Reading a nanobody interface with an archaeal DUF2283 protein

The target is a DUF2283 domain-containing protein from Archaea, possibly a single domain of it, and the starting binder is a 120-residue nanobody. All structures and binding outcomes here are computed predictions, with nothing measured in the laboratory.

Target sequence: MAEEKTPMGAVKTRIPLYSAGFDEKGHILLCEEGICLKTDEESVKVPYSYVKEVQKVKDLPLAKVLVAIELYDQVGAKVNVEVGMADMHYNELKRACGK

Starting nanobody sequence: QVQLQESGGGLVQPGGSLRLSCAASGSISSNNEMGWYRQTPGNQRELVATISSRGTTNYADSLKGRFTISRENAENTVYLQMNSLKPEDTAIYYCKYDKIISPYIDIFYWGQGTQVTVSS

Structure prediction before any mutation:
């Protein structure tokens, strides 16, 4: 796996984000210092301390879950994210953010 | 990221009208949906109305005919015209900006809320 440089440090884990059709439409990178979220329309890179909530909204088919993430961006704006991911990645995201 | 600035709330008598405004700034997406939700103490936020960047509107069934949503795309501003107001319309009204990406991939922003109070 190629080492990826980010403003939040080296990438430890890549979490694919899935649409209702189960196509990957984005990802979250769990990095040394924080997370990097990328979709077609949004790119958010923040320290772990800026992540305020990580909660399961509901179960989805095929061992996936809908996850709600509340975070603050670099200018202090509150960003609300609801994304589908594998349930094992949700658990990993929670642990990384200390939630 | 997106910042929302709401205005137009206040105190009004039953039967009166108010017009709410919400201006979005920052990293505006080409495909988006803006709208209004309202909330009373002890309850979840409920849909009032939405309007897409292409102009498609949606209204809560109970509010159809009294409330009209519109938008000015050049200003990234959405408006809610509220007519024939009733005491049960009293709530905090929140603007929402939703980047429309895919089902189960949503990134959205809320305004701070503006109080609407309908009482004699």

Numbering runs sequentially along each chain and follows no antibody scheme. The nanobody binds mainly through CDR3, its third variable loop. Binder Tyr104, Asp106 and Phe108 make backbone hydrogen bonds to target Gly84, Glu82 and Asn80, much as one strand pairs with another. Nearby binder side chains reach a target loop at Ser19 and Ala20 and an acidic patch at Glu41 and Glu42.

Each variant is built from and compared with the best design so far, called the reference. Substitutions always belong to the binder, and the residues they contact belong to the target.

P103E replaces a proline that rests against target Ala20 and shares a backbone hydrogen bond with it. Introduced into this binder, it is a neutral change for predicted binding, and the reference stays. Glutamate keeps the same contacts, suggesting that the proline ring is dispensable.

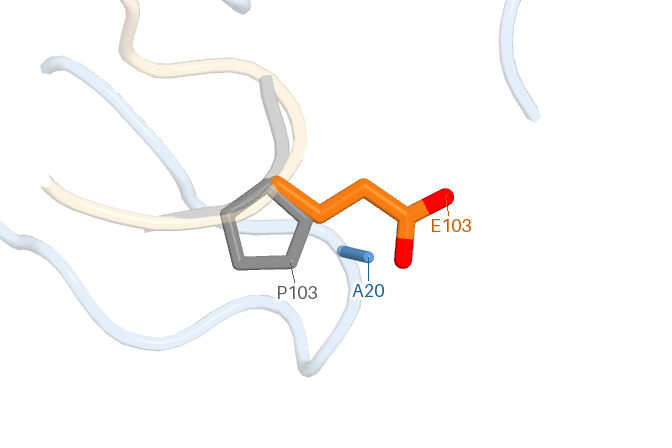
P103E beside target Ala20, with the old side chain in gray, the new one in orange and target residues in blue. Dashes in these pictures mark polar contacts in a single prediction; only those that persist from model to model count as bonds in the text.

I107N, F108D and Y109Q together make a hydrophobic stretch polar. Ile107 lies against target Glu42, Phe108 covers Asn80 and Glu82, and Tyr109 touches Val79 and hydrogen-bonds to Glu42. Predicted affinity is far lower than the reference's, and no reliable binding pose emerges. Lost nonpolar surface and a new acid near Glu82 are plausible causes, though the substitutions cannot be judged separately.

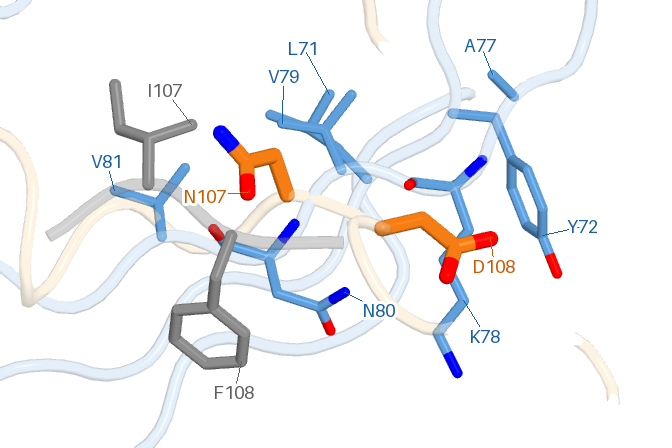
I107N and F108D overlaid on the reference pose, near target Val79, Asn80 and Val81.

The next variant combines Y104K, D106E and F108W. Tyr104 nestles among target Ser19, Ala20, Leu60 and Leu66, while Asp106 and Phe108 pair with the strand carrying Glu82 and Asn80. The set is predicted to reduce affinity sharply, leaving the pose uncertain. A charged lysine seems ill suited to the leucines, but either other substitution could contribute.

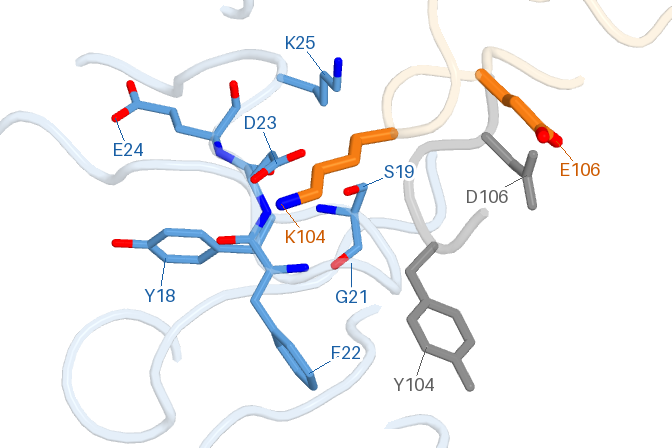
Y104K and D106E overlaid on the reference pose, near target Tyr18, Ser19 and Lys25.

I107Y alone enlarges the side chain lying against target Glu42. It is a major setback for predicted binding. The tyrosine hydrogen-bonds to Thr39 and also reaches Val79 and Val81, but binder Lys99 loses its hydrogen bond to the Glu41 backbone, and binder Gln1 leaves Asp73. The ring may displace its neighbors, so added contacts need not mean a better fit.

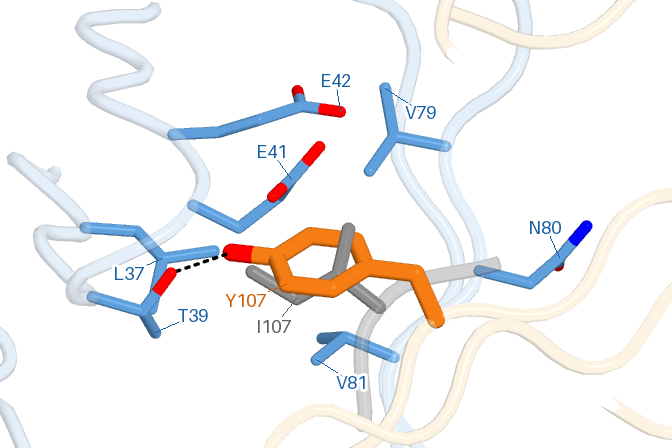
I107Y among target Thr39, Glu42, Val79 and Val81.

S102A removes the hydroxyl from a serine that only grazes target Ser19 and Lys25. Predicted affinity is similar, so the reference is unchanged. Alanine makes the same glancing contacts, implying that the hydroxyl contributes little.

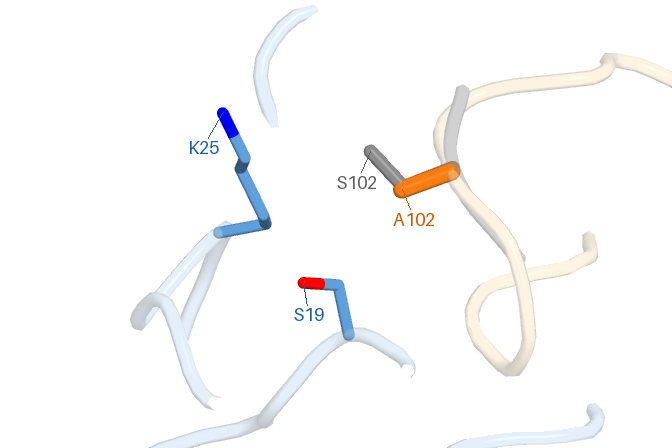
S102A beside target Ser19 and Lys25.

I105Q puts an amide in place of an isoleucine tucked against target Leu17, Tyr18, Ser19 and Lys25. It is predicted to weaken binding greatly, and the binder finds no dependable pose. This site probably needs a nonpolar side chain, since burying an amide without hydrogen-bond partners is costly.

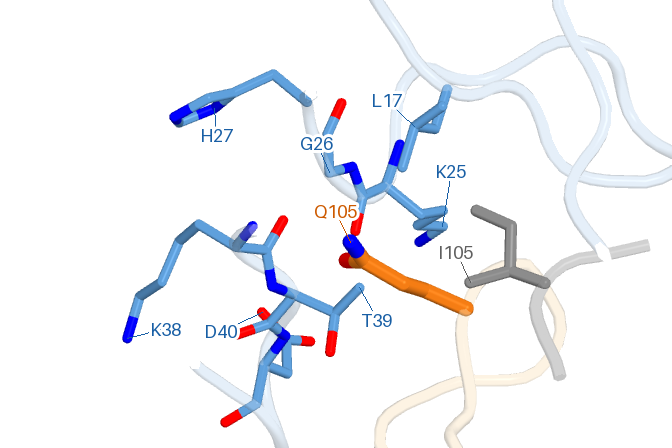
I105Q overlaid on the reference pose, near target Leu17, Lys25 and Thr39.

K99M, P103E and I105V arrive together. Lys99 forms a salt bridge with target Glu42 and a hydrogen bond to the Glu41 backbone, Pro103 meets Ala20, and Ile105 sits by Leu17 and Tyr18. The combination improves predicted binding and becomes the reference. Met99 now rests on Glu42, Glu103 holds Ala20, and Val105 keeps Leu17, Tyr18 and Lys25. Binder Ser102 settles against Lys25, Tyr104 reaches Lys58, and Asp106 no longer crowds the like-charged Glu82. The loop may seat better overall. P103E was neutral alone, which points toward the other substitutions without isolating either.

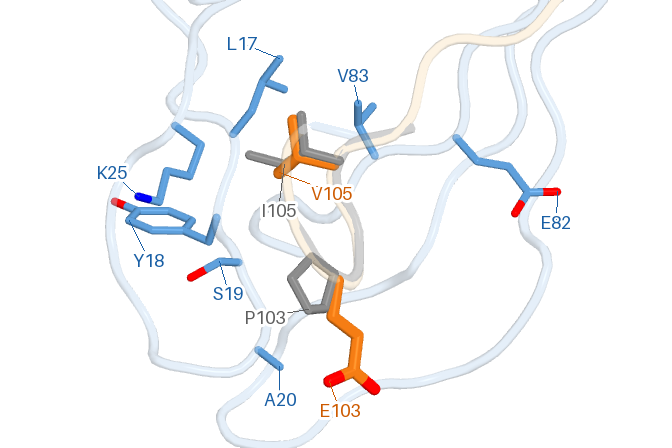
I105V and P103E near target Leu17, Tyr18, Ala20 and Lys25.

D106N removes the charge from an aspartate whose backbone pairs with target Glu82. Predicted affinity is about the same, and the substitution is not kept. Asparagine preserves the backbone bond and leans on Glu82, while binder Met99 picks up Glu41. The main chain appears to matter more here than the charge.

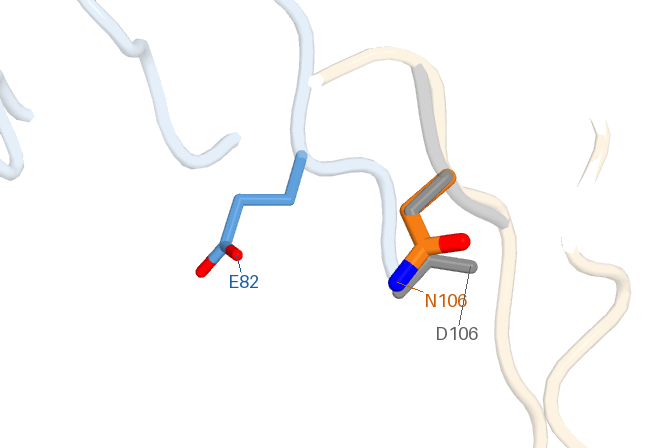
D106N beside target Glu82.

M99N, S102Y and E103F alter the residues touching target Glu42, Lys25 and Ala20, respectively. Together they are predicted to reduce affinity severely, with no trustworthy pose. The new aromatic rings may crowd the target loop, or asparagine may fail to replace methionine's packing.

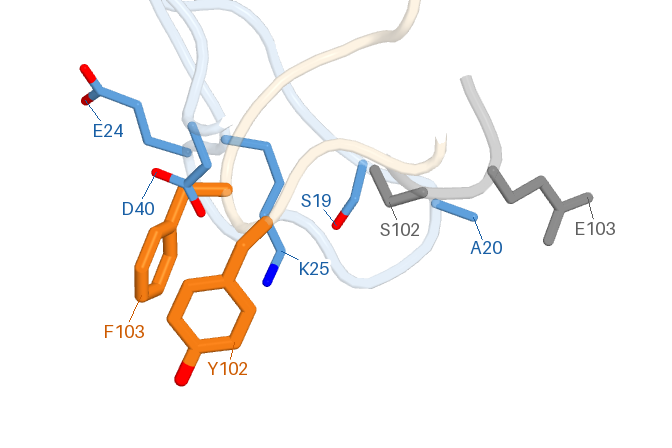
E103F and S102Y overlaid on the reference pose, near target Ser19, Ala20 and Lys25.

Y104E, D106Y and F108Y change the residues paired with target Gly84, Glu82 and Asn80, including the tyrosine that contacts Leu60 and Leu66. This is a large setback for predicted binding, and the pose is unresolved. As with the earlier lysine, a charge replaces the ring at 104, though again other substitutions confound the reading.

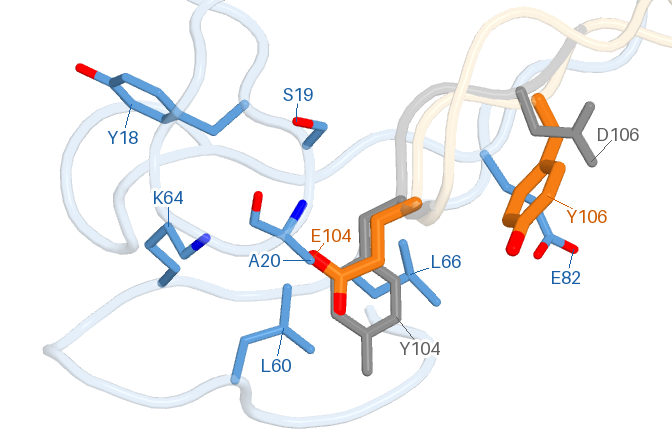
Y104E and D106Y near target Ala20, Leu60, Leu66 and Glu82.

Y109W enlarges a ring that touches target Val79 and hydrogen-bonds to Glu42. Predicted affinity is comparable, and the reference stands. Tryptophan keeps Val79 but loses the hydrogen bond, while binder Met99 gains Glu41 and Ile107 gains Val81. Either the bond is worth little or the added packing offsets it.

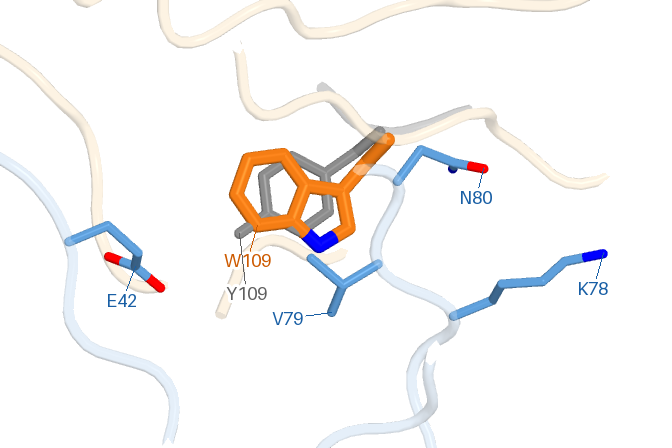
Y109W near target Glu42 and Val79.

Y104V shrinks the side chain spanning target Ser19, Ala20, Lys58, Leu60 and Leu66. It is predicted to cut affinity drastically, and no convincing pose remains. This variant isolates the position and shows that being nonpolar is insufficient. Valine probably lacks the reach and flat surface needed to bridge the loop and the leucines.

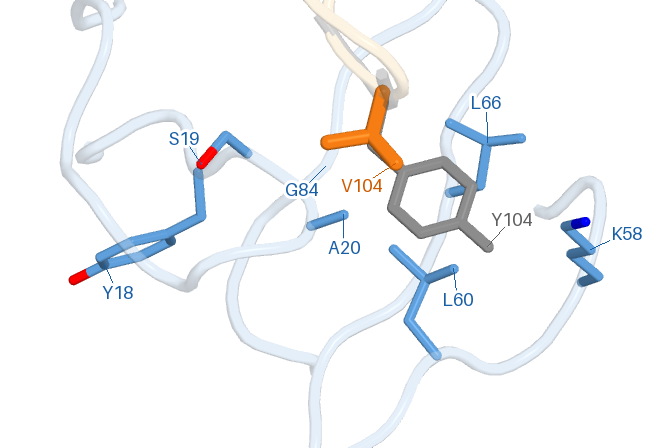
Y104V among target Ser19, Ala20, Lys58, Leu60 and Leu66.

S102Q, V105Q and I107Q install glutamines where serine touches target Lys25, valine meets Leu17, Tyr18 and Lys25, and isoleucine meets Glu42. Predicted binding suffers heavily, and the binder cannot be placed reliably. Glutamine at 105 was very damaging alone and could be enough to explain this.

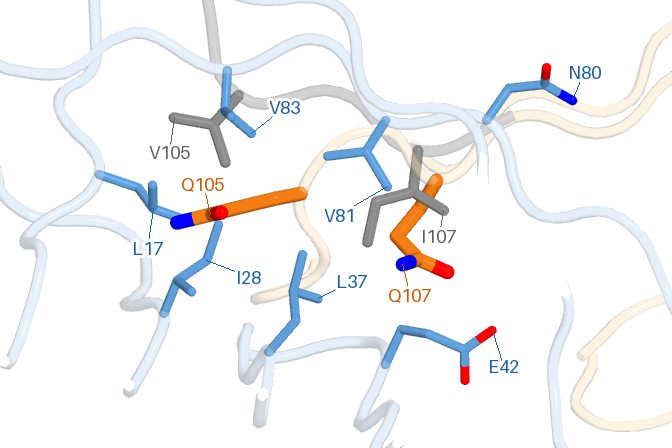
V105Q and I107Q overlaid on the reference pose, near target Leu17, Glu42 and Val81.

F108S removes a ring lying across target Asn80 and Glu82, at a position whose backbone bonds to Asn80. Predicted affinity is higher, and this variant becomes the reference. Serine retains the backbone pairing but gives up the packing. Binder Ser27, in CDR1, gains a hydrogen bond to Glu42, while Ser29 and Ile101 leave Glu41 and Tyr104 leaves Ser19. Like charges also draw close, binder Arg45 to Lys78 and Asp106 to Glu82. Shedding a bulky ring from a polar surface may let the binder settle differently, but these mixed changes do not fully explain the gain.

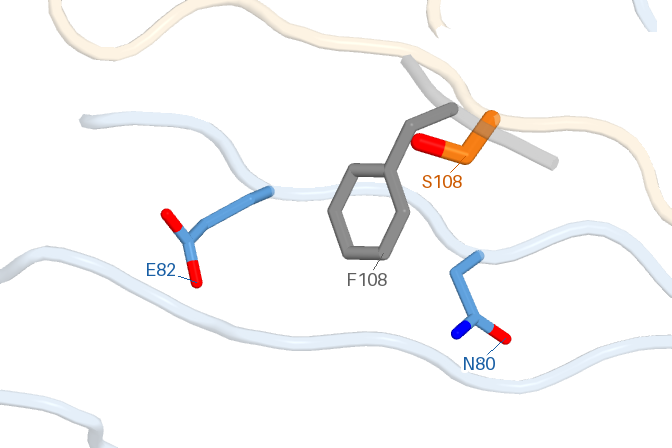
F108S beside target Asn80 and Glu82.

S27N, S102T and E103P change the serine bonded to target Glu42, the serine against Lys25 and the glutamate at Ala20. The trio is predicted to lower affinity steeply and yields no secure pose. Proline was acceptable in the starting design, so suspicion falls more on a disturbed Ser27 bond or a branched residue at 102, though neither is tested alone.

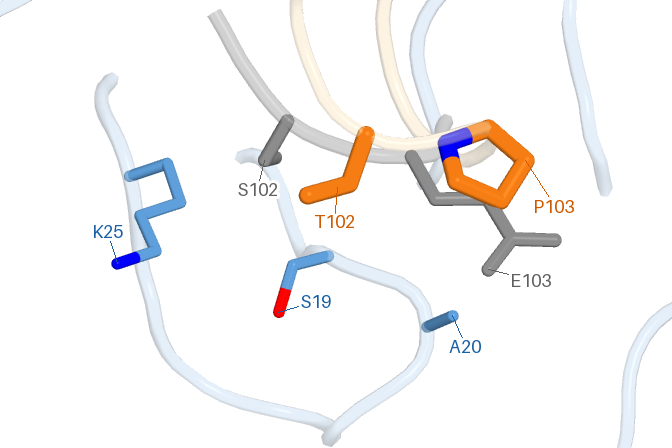
S102T and E103P overlaid on the reference pose, near target Ser19, Ala20 and Lys25.

D98K reverses the charge of a CDR3 residue with no persistent target contact. It is an improvement for predicted binding and joins the reference. Lysine makes no lasting contact either, and binder Gln1 loses its touch on Asp73, so contacts do not explain the result. Longer-range attraction to the acidic patch or an effect on loop shape is possible.

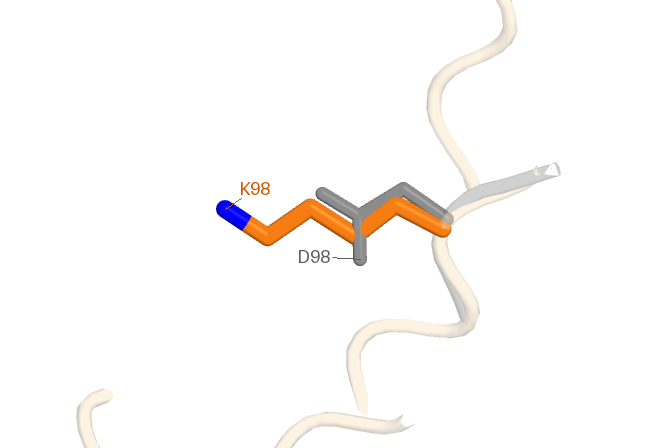
D98K, with no target residue close enough to be drawn.

M99K, D106T and S108F restore two starting residues and add a threonine. Met99 rests on target Glu42, while Asp106 and Ser108 pair with Glu82 and Asn80. Predicted affinity is much lower. The Lys99 salt bridge and Phe108 packing return, and threonine keeps the backbone bond, but binder Ser27 and Tyr104 lose hydrogen bonds to Glu42 and Lys58. Undoing substitutions from earlier gains plausibly accounts for the drop, although threonine may share the blame.

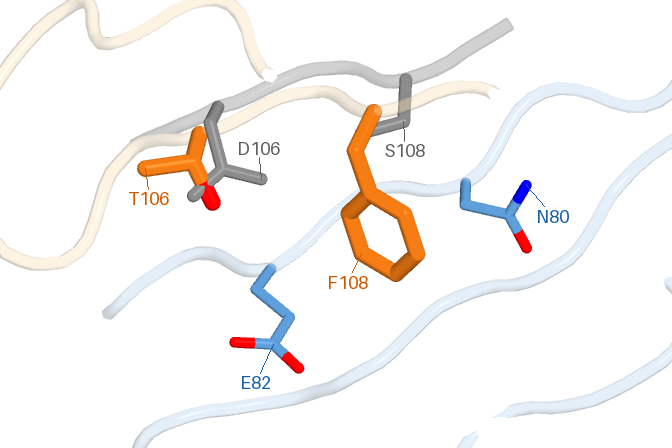
S108F and D106T beside target Asn80 and Glu82.

M99W puts a large ring in place of the methionine on target Glu42. It is predicted to reduce affinity and is not kept. Tryptophan touches both Glu41 and Glu42, but the hydrogen bond from binder Ser27 to Glu42 disappears. Its bulk may obstruct that approach.

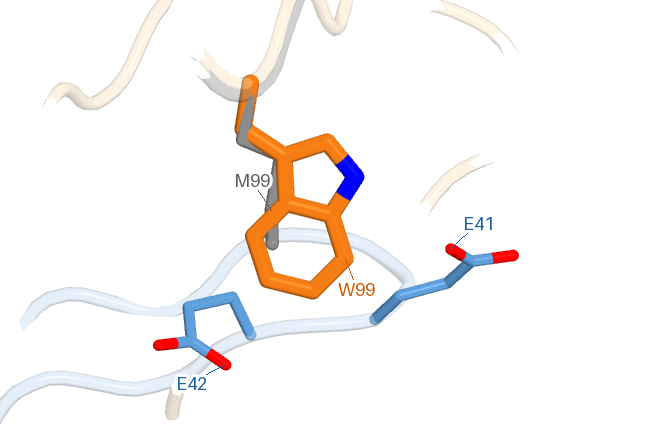
M99W beside target Glu41 and Glu42.

The best design overall carries D98K, K99M, P103E, I105V and F108S. It is predicted to bind far better than the starting nanobody, with a confidently modelled interface.

Final nanobody sequence: QVQLQESGGGLVQPGGSLRLSCAASGSISSNNEMGWYRQTPGNQRELVATISSRGTTNYADSLKGRFTISRENAENTVYLQMNSLKPEDTAIYYCKYKMIISEYVDISYWGQGTQVTVSS

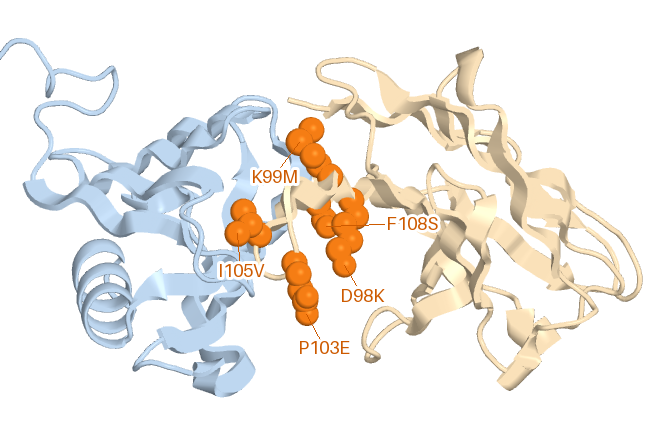
The whole final complex, with the target in pale blue, the binder in pale orange and side chains that differ from the start as orange spheres.

For this target, the predictions favor a CDR3 that pairs its backbone with the strand from Asn80 to Gly84, extended in the final design by a backbone bond from binder Trp110 to target Lys78. Binder position 104 wants tyrosine's large ring against Leu60 and Leu66, with a hydrogen bond available to Lys58. Position 105 suits a compact nonpolar residue, valine or isoleucine. Position 107 does best with isoleucine among those tried, and 109 accepts tyrosine or tryptophan over Val79.

Around these anchors, the predictions favor modest side chains: serine at 108, serine or alanine at 102, and methionine at 99, leaving room for binder Ser27 to reach target Glu42. Position 103 tolerates proline or glutamate, 106 tolerates aspartate or asparagine, and lysine is preferred to aspartate at 98. They argue against shrinking Tyr104, putting glutamine at 105, or adding bulky rings at 99 and 107, even when those rings make new contacts.